The target was a DUF2132 domain-containing protein from a Flavobacteriales bacterium: MKRKTLVVMILELVEEYGWKELSELTRVSTFRKSPDFTTSLKYLHKTPSAKKKVEDLYFKMVTEKDSGNSIAVFSSVACEVYL

The starting antibody Fv, with its heavy chain (HC) and light chain (LC) each numbered sequentially, was: VH: QVQLPESGPRLVKPSETLSLTCSVSGESITSRYIFWTWIRQHPGKGLEWIGNIFYNGDTNYSPSLKTRLTISIDTSKNQFYLRLNSATAADTAVYYCARLRFTKGEDYDDVGHIDVWGQGTTVTVSS VL: DIVMTQSPLSLPVTPGEPASISCRSSQSYYDEDLKNSLDWYLQKPGQSPQLLIYLASKRASGVPDRFSGSGSGTYFTLKISRVEAEDVGVYYCMQDIFLLATFGQGTKVEIK

Computed backbone of the complex, before any changes:
Amino acid sequence: MKRKTLVVMILELVEEYGWKELSELTRVSTFRKSPDFTTSLKYLHKTPSAKKKVEDLYFKMVTEKDSGNSIAVFSSVACEVYL
Amino acid sequence: QVQLPESGPRLVKPSETLSLTCSVSGESITSRYIFWTWIRQHPGKGLEWIGNIFYNGDTNYSPSLKTRLTISIDTSKNQFYLRLNSATAADTAVYYCARLRFTKGEDYDDVGHIDVWGQGTTVTVSS
Amino acid sequence: DIVMTQSPLSLPVTPGEPASISCRSSQSYYDEDLKNSLDWYLQKPGQSPQLLIYLASKRASGVPDRFSGSGSGTYFTLKISRVEAEDVGVYYCMQDIFLLATFGQGTKVEIK
Repeated sequence: MKRKTLVVMILELVEEYGWKELSELTRVSTFRKSPDFTTSLKYLHKTPSAKKKVEDLYFKMVTEKDSGNSIAVFSSVACEVYL
Repeated sequence: QVQLPESGPRLVKPSETLSLTCSVSGESITSRYIFWTWIRQHPGKGLEWIGNIFYNGDTNYSPSLKTRLTISIDTSKNQFYLRLNSATAADTAVYYCARLRFTKGEDYDDVGHIDVWGQGTTVTVSS
Repeated sequence: DIVMTQSPLSLPVTPGEPASISCRSSQSYYDEDLKNSLDWYLQKPGQSPQLLIYLASKRASGVPDRFSGSGSGTYFTLKISRVEAEDVGVYYCMQDIFLLATFGQGTKVEIK
């Protein structure tokens, strides 16, 4: 089973939104207060509710870029397989 | 073929700043899923990770070097840089730039691995 | 944070004999995403390091099949089924956890 990872999700979210907007959209203040990958990844690993918010935003972003084409769902611990 | 030549002064005086450049060729420095990385190796010793940078300018630093360390990037020149302030003899080492790559869509996307290394450049900190 | 401990640190071998190197991670972040997070690198004399094994067991492009990796979680092994003279050098394990990379101390493999 293939997994979409937090590193890849955060990379793509930061490319799309930047740290400040990512904090606002997820309501995770860590992204604004400590805008670096290592601190953010440690926090998300320890904080399932924040991890879920990041995963939900990531899934929403990917489905919107597919222009409503519902061809895939990610599969990971918290995500479906993305086809 | 991706190549990562290092360049910069080979002799640095104590208390001065050690500065190196990595010139990325064969690939854009803005390629996704890559953290551009500095690693060093003291004489007769093992590999020590220094830090890395993502093309947007975000960095991750070794805790032991963080207070003296700046890694920066210039995407228009396809280069990234190492600055280590207040150099001492303990900073004498071979310095490598390297490519830490995360493979999207592969098994276990969480794992980055260093798949390209520079040739290394020796920097000596001495009077 | 993470300490990578290799054993042995020095490994004299006769060509044609097998070699085995272990690597233990002190990581406290157990989860499914990290259990195979280990690479092996070889630094031949006078050369830059090169990737041998990634994801604990996958051979990098061009690496001979006499090299194999195994393990998961916190304990990993690199095996060379029949050591050749060109295999001498220092072998390093490495983990990249949350974008902080940590190398083991190295295992020097040399012909005795």

Every structure here, and every gain, loss or unchanged result, was computed rather than measured.

We began with F to Y at HC position 35, in CDR-H1, and predicted affinity fell sharply. The phenylalanine had rested against the target's L11 and F37. With tyrosine, the complex could not be placed reliably, so we had no new contacts to read. Perhaps that greasy patch left the added hydroxyl without room or a partner. The starting design remained the parent sequence, the one to build on and compare against.

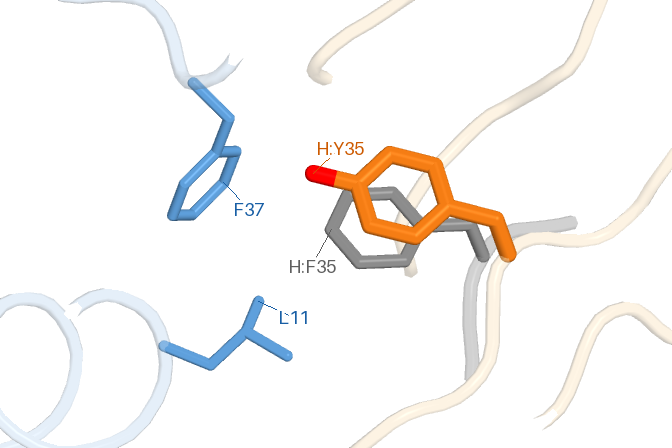
F to Y at HC position 35 near target L11 and F37, with the old side chain gray, the new one orange and target residues blue. The close-ups each come from a single predicted structure, whose polar contacts are dashed; the description keeps to bonds found in a majority of the models.

The next trial paired R to Y at HC position 32, in CDR-H1, with D to S at LC position 33, in CDR-L1. Together they were expected to hurt. The arginine had formed salt bridges with target E12 and E15, and the aspartate with target R3. Their neutral replacements made only glancing contacts, and HC K104 also let go of target V8 and E12. Giving up complementary charges on both chains plausibly explained the drop, though neither swap could be blamed individually.

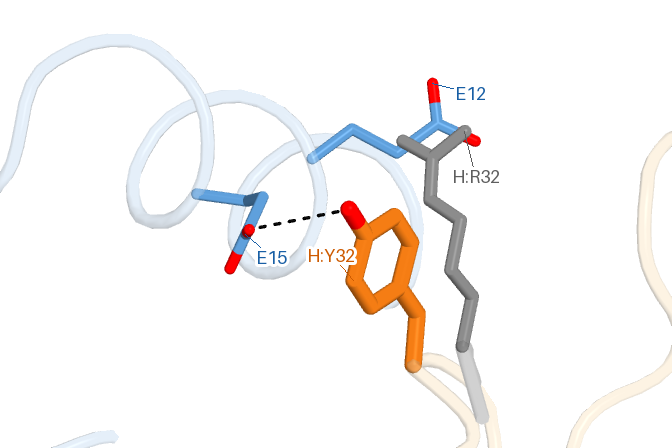
R to Y at HC position 32, with target E12 and E15.

Then came R to K at HC position 32 with D to S at HC position 110, in CDR-H3. Predicted affinity held steady. The lysine lay against target E15 without arginine's salt bridges. The serine's backbone hydrogen-bonded to target T5, replacing the aspartate's bond to the backbone of target L6. HC K104 again left V8 and E12, so those particular contacts seemed dispensable. We kept the parent sequence.

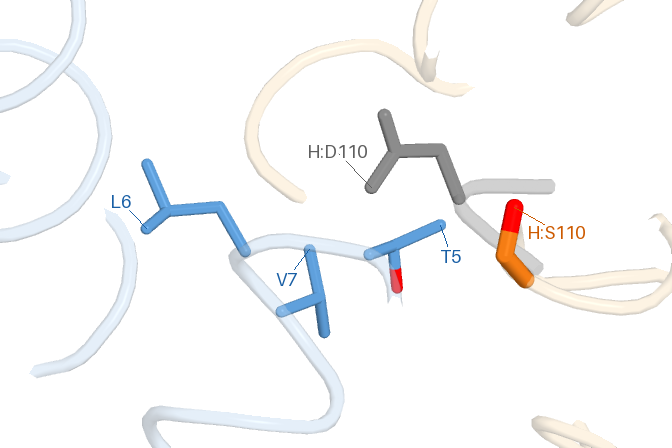
D to S at HC position 110, with target T5, L6 and V7.

G to T at HC position 105, in CDR-H3, left predicted affinity about the same. The glycine had no lasting contact, and the threonine merely grazed target R3. Elsewhere, LC D33 gained a salt bridge with target K51, while HC K104 lost touch with target V8. The new side chain apparently had little to hold, and it was not retained.

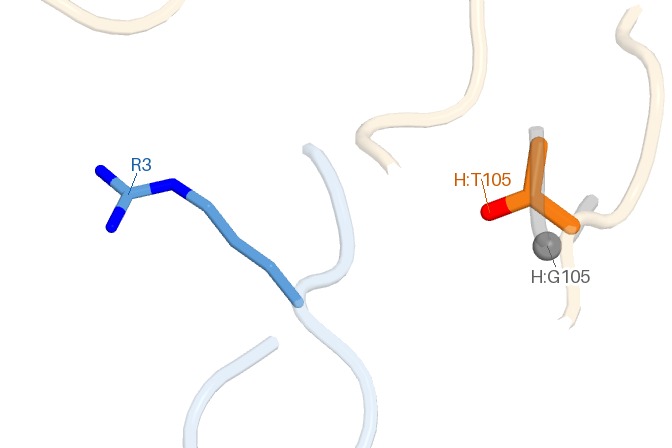
G to T at HC position 105, with target R3.

With Y to H at HC position 33, in CDR-H1, predicted affinity rose. The tyrosine had leaned on target E12 and hydrogen-bonded to it. Histidine preserved that bond and settled against target L11, suggesting that a compact polar ring suited this boundary between acidic and hydrophobic surface. LC D33 also reached target T5, although HC R32 loosened against E12 and HC K104 left V8. This became the parent sequence.

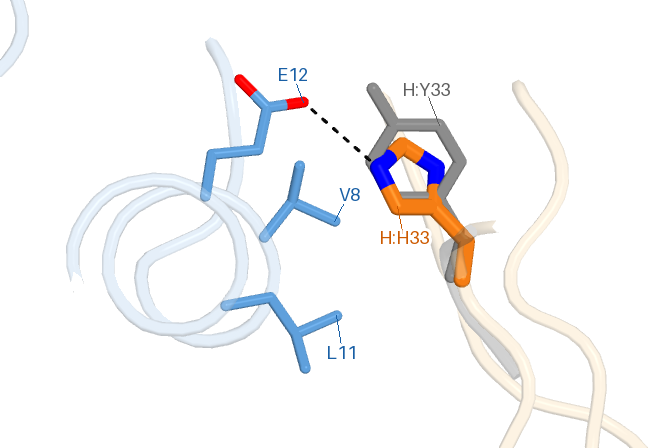
Y to H at HC position 33, with target V8, L11 and E12.

Back in CDR-H3, we tried K to G at HC position 104 with G to D at HC position 105. The pair was expected neither to help nor to hurt. It removed a positive charge from beside target K4, which sounds attractive, but both new residues only skimmed the target's N-terminal stretch. The binder also repositioned, gaining contact between HC H33 and target V8 while losing the bond from HC N60 to the backbone of target T38. Such trades may have cancelled out, and the parent sequence stood.

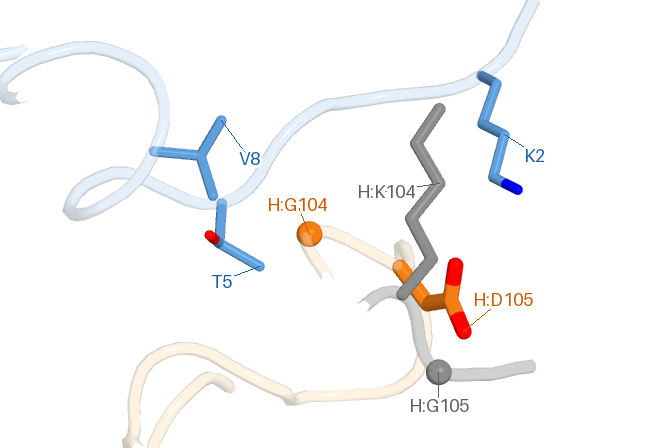
K to G at HC position 104 and G to D at HC position 105, with target K2, T5 and V8, the old binder overlaid on the new pose.

Our next trial combined D to E at HC position 58, in CDR-H2, with Y to W at LC position 29, in CDR-L1. Predicted affinity fell. The longer glutamate stayed against target F37 but lost aspartate's hydrogen bond to target W19. The tryptophan found no stable contact where tyrosine had brushed target H45. Among other changes, HC F54 left target E15 and HC N60 lost its backbone bond to T38. Disturbed CDR-H2 geometry was a reasonable suspect, but the tryptophan could have contributed. Both swaps were dropped.

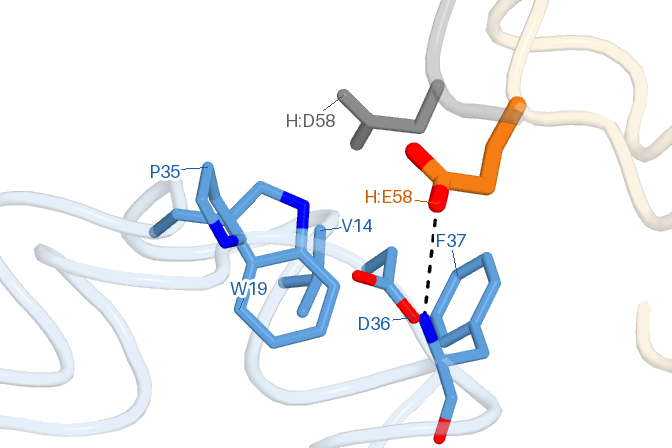
D to E at HC position 58, with target V14, W19, P35, D36 and F37.

What about D to S at HC position 58, on its own? Predicted affinity was essentially unchanged. Serine reproduced both the hydrogen bond to target W19 and the contact with target F37. A short polar side chain therefore seemed sufficient, with no need for negative charge, but it gave no reason to change the parent sequence.

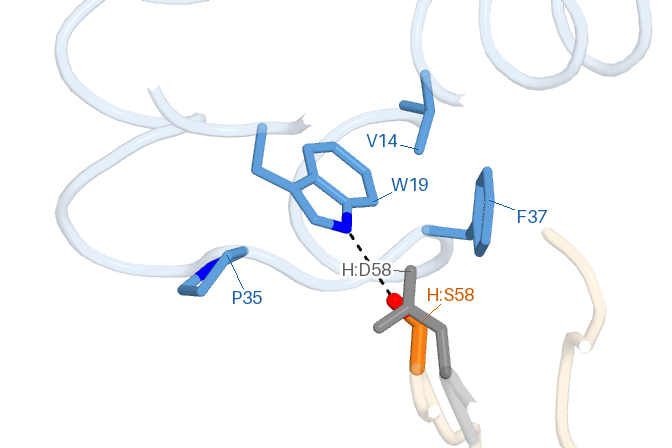
D to S at HC position 58, with target V14, W19, P35 and F37.

We then took D to N at HC position 58 together with F to Y at LC position 98, in CDR-L3. This combination was expected to help. Asparagine kept the W19 bond and F37 contact, nestled against W19, and added a hydrogen bond to the backbone of target P35, something its amide can donate and a charged aspartate cannot. The tyrosine kept phenylalanine's backbone bond to target T38 and its seat against target L41, K42 and H45, while adding a hydrogen bond to H45. Nearby, LC L34 reached H45 too. Each swap extended an existing fit, so the credit could not be divided. Both entered the parent sequence.

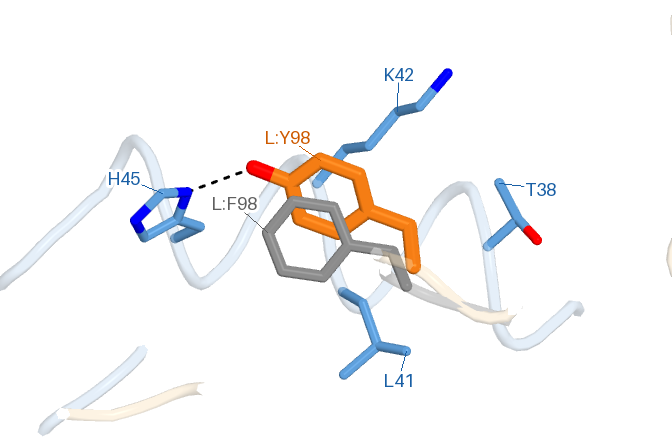
F to Y at LC position 98, with target T38, L41, K42 and H45.

Next were N to Y at HC position 58 and N to A at HC position 60, both in CDR-H2. Predicted affinity fell steeply. The tyrosine still bonded to target W19 and even reached target V14, but the P35 bond disappeared. Alanine could not replace asparagine's hydrogen bonds to the side chain and backbone of target T38. The binder sat differently, with HC F54, F102 and D110 losing their respective contacts with target E15, V8 and K4. Extra bulk, a missing polar anchor, or both may have unseated it, and we discarded the pair.

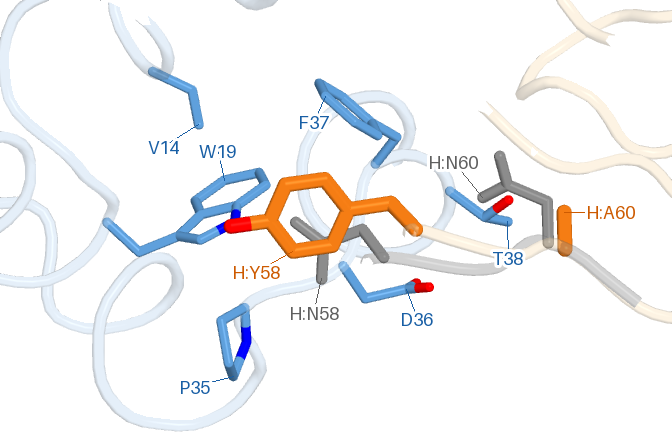
N to Y at HC position 58 and N to A at HC position 60, with target V14, W19, P35, D36, F37 and T38.

F to Y at HC position 54, also in CDR-H2, made no appreciable difference to predicted affinity. The ring still covered target L11, E15 and F37, and it gained a hydrogen bond to E15. That bond may only have repaid the cost of taking water away from the polar groups. Phenylalanine stayed.

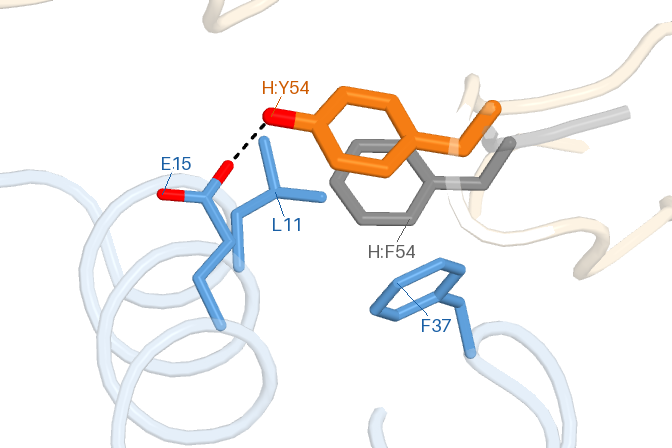
F to Y at HC position 54, with target L11, E15 and F37.

Another trial joined F to Y at HC position 54 with H to Y at HC position 33, and predicted affinity stayed level. HC Y54 again bonded to target E15. HC Y33 held target E12 but gave up histidine's contact with L11, and HC D110 lost its salt bridge with target K4. The contacts did not explain why undoing an earlier gain cost nothing noticeable; histidine's advantage may have depended on its surroundings. The parent sequence was unchanged.

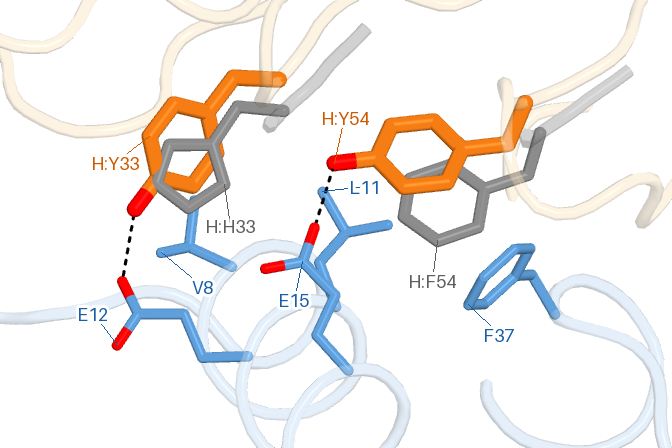
H to Y at HC position 33 and F to Y at HC position 54, with target V8, L11, E12, E15 and F37.

We followed with H to F at HC position 33 and N to S at HC position 60. These were expected to hurt badly. Phenylalanine lay against target V8, abandoning L11 and the hydrogen bond to E12 that both histidine and tyrosine had made. The serine scarcely reached target T38, and the binder moved, shedding contacts with target E15, V8 and K4 elsewhere. A ring with no polar group may have been a poor neighbour for E12, though this trial could not separate the swaps. Neither was kept.

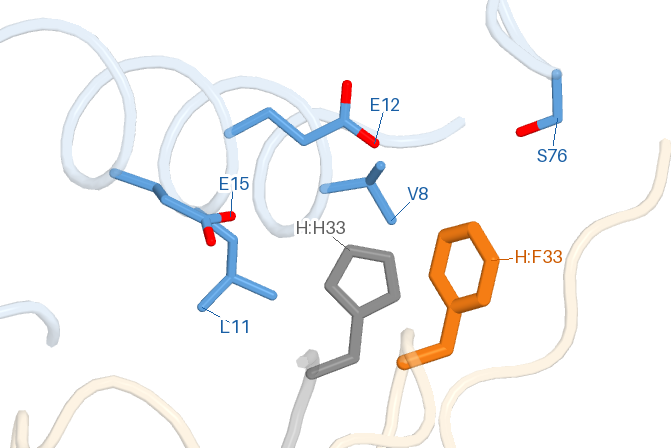
H to F at HC position 33, with target V8, L11, E12, E15 and S76.

For Y to S at HC position 108, in CDR-H3, predicted affinity hardly moved. Both residues made only faint contact with target K2, and LC Y98 picked up some contact with target T38. The large ring seemed to contribute little, and the parent sequence carried on.

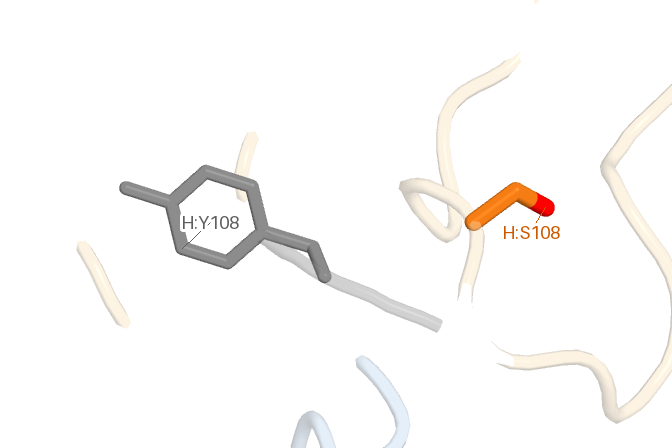
Y to S at HC position 108, the old binder overlaid on the new pose, with no target residue near enough to draw.

We also tried Y to K at HC position 55, in CDR-H2, with N to S at HC position 60. Predicted affinity rose. Like the tyrosine, lysine lay along target E15, but it added a salt bridge. This time the serine hydrogen-bonded to target T38, though without asparagine's backbone bond. HC R32 also bridged to target E12, and HC F35 reached target V7. Charge pairing was a plausible source of the gain, though lysine was never tested alone. Serine could evidently be accommodated, which made the phenylalanine at HC position 33 more suspect in the earlier loss. Both swaps joined the parent sequence.

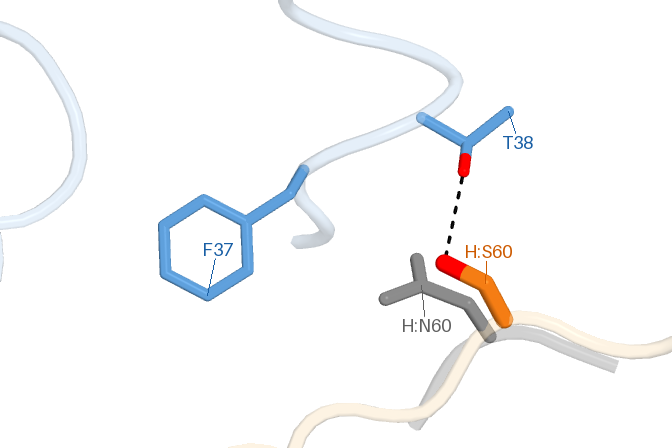
N to S at HC position 60, with target F37 and T38.

Then we combined F to N at HC position 54 with D to E at HC position 110, and predicted affinity fell a long way. Asparagine retained only a trace of contact with target F37, where the ring had covered L11, E15 and F37. The glutamate stayed against target V8 and bonded through its backbone to T5, but lost the K4 salt bridge and approached the similarly negative target E12. HC R32 and N58 also lost their bonds to E12 and P35. Lost hydrophobic cover and misplaced charge could each have contributed, and neither swap was retained.

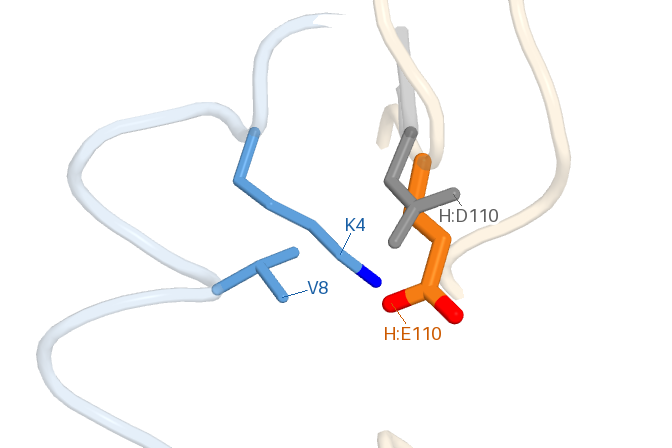
D to E at HC position 110, with target K4 and V8.

The best design overall carried HC H33, K55, N58 and S60 with LC Y98. Its predicted affinity was far above the starting design's, and its interface was modelled with confidence.

Its sequence was: VH: QVQLPESGPRLVKPSETLSLTCSVSGESITSRHIFWTWIRQHPGKGLEWIGNIFKNGNTSYSPSLKTRLTISIDTSKNQFYLRLNSATAADTAVYYCARLRFTKGEDYDDVGHIDVWGQGTTVTVSS VL: DIVMTQSPLSLPVTPGEPASISCRSSQSYYDEDLKNSLDWYLQKPGQSPQLLIYLASKRASGVPDRFSGSGSGTYFTLKISRVEAEDVGVYYCMQDIYLLATFGQGTKVEIK

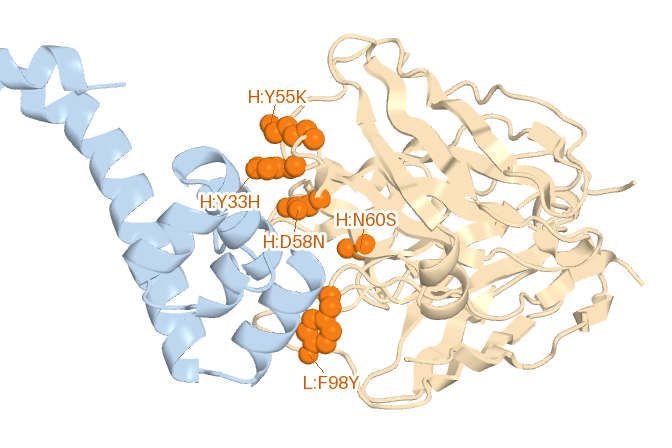
The whole final complex, with the target pale blue, the binder pale orange and side chains that differ from the start as orange spheres.

So what did this target want? The predictions favored aromatic cover for target L11 and F37, supplied by HC F35 and F54, with HC F102 and LC L99 extending the hydrophobic contact over target V7, V8 and L41. Tyrosine was tolerated at HC position 54, but not at HC position 35. Beside that patch, target E12 and E15 were best served by positive charges at HC positions 32 and 55 and a hydrogen-bonding ring at HC position 33.

The predictions also favored short polar residues at HC positions 58 and 60, facing target W19, P35 and T38, and tyrosine at LC position 98 against target L41, K42 and H45. Acidic HC D110, LC E32 and LC D33 met target K4, R3 and K51, while swaps at HC positions 104, 105 and 108 offered little.

What to avoid was less certain, because most losses involved paired swaps. The predictions argued against removing the ring at HC position 54, lengthening the side chains at HC positions 58 or 110, making HC positions 33 or 60 nonpolar, and neutralizing HC R32 and LC D33 together.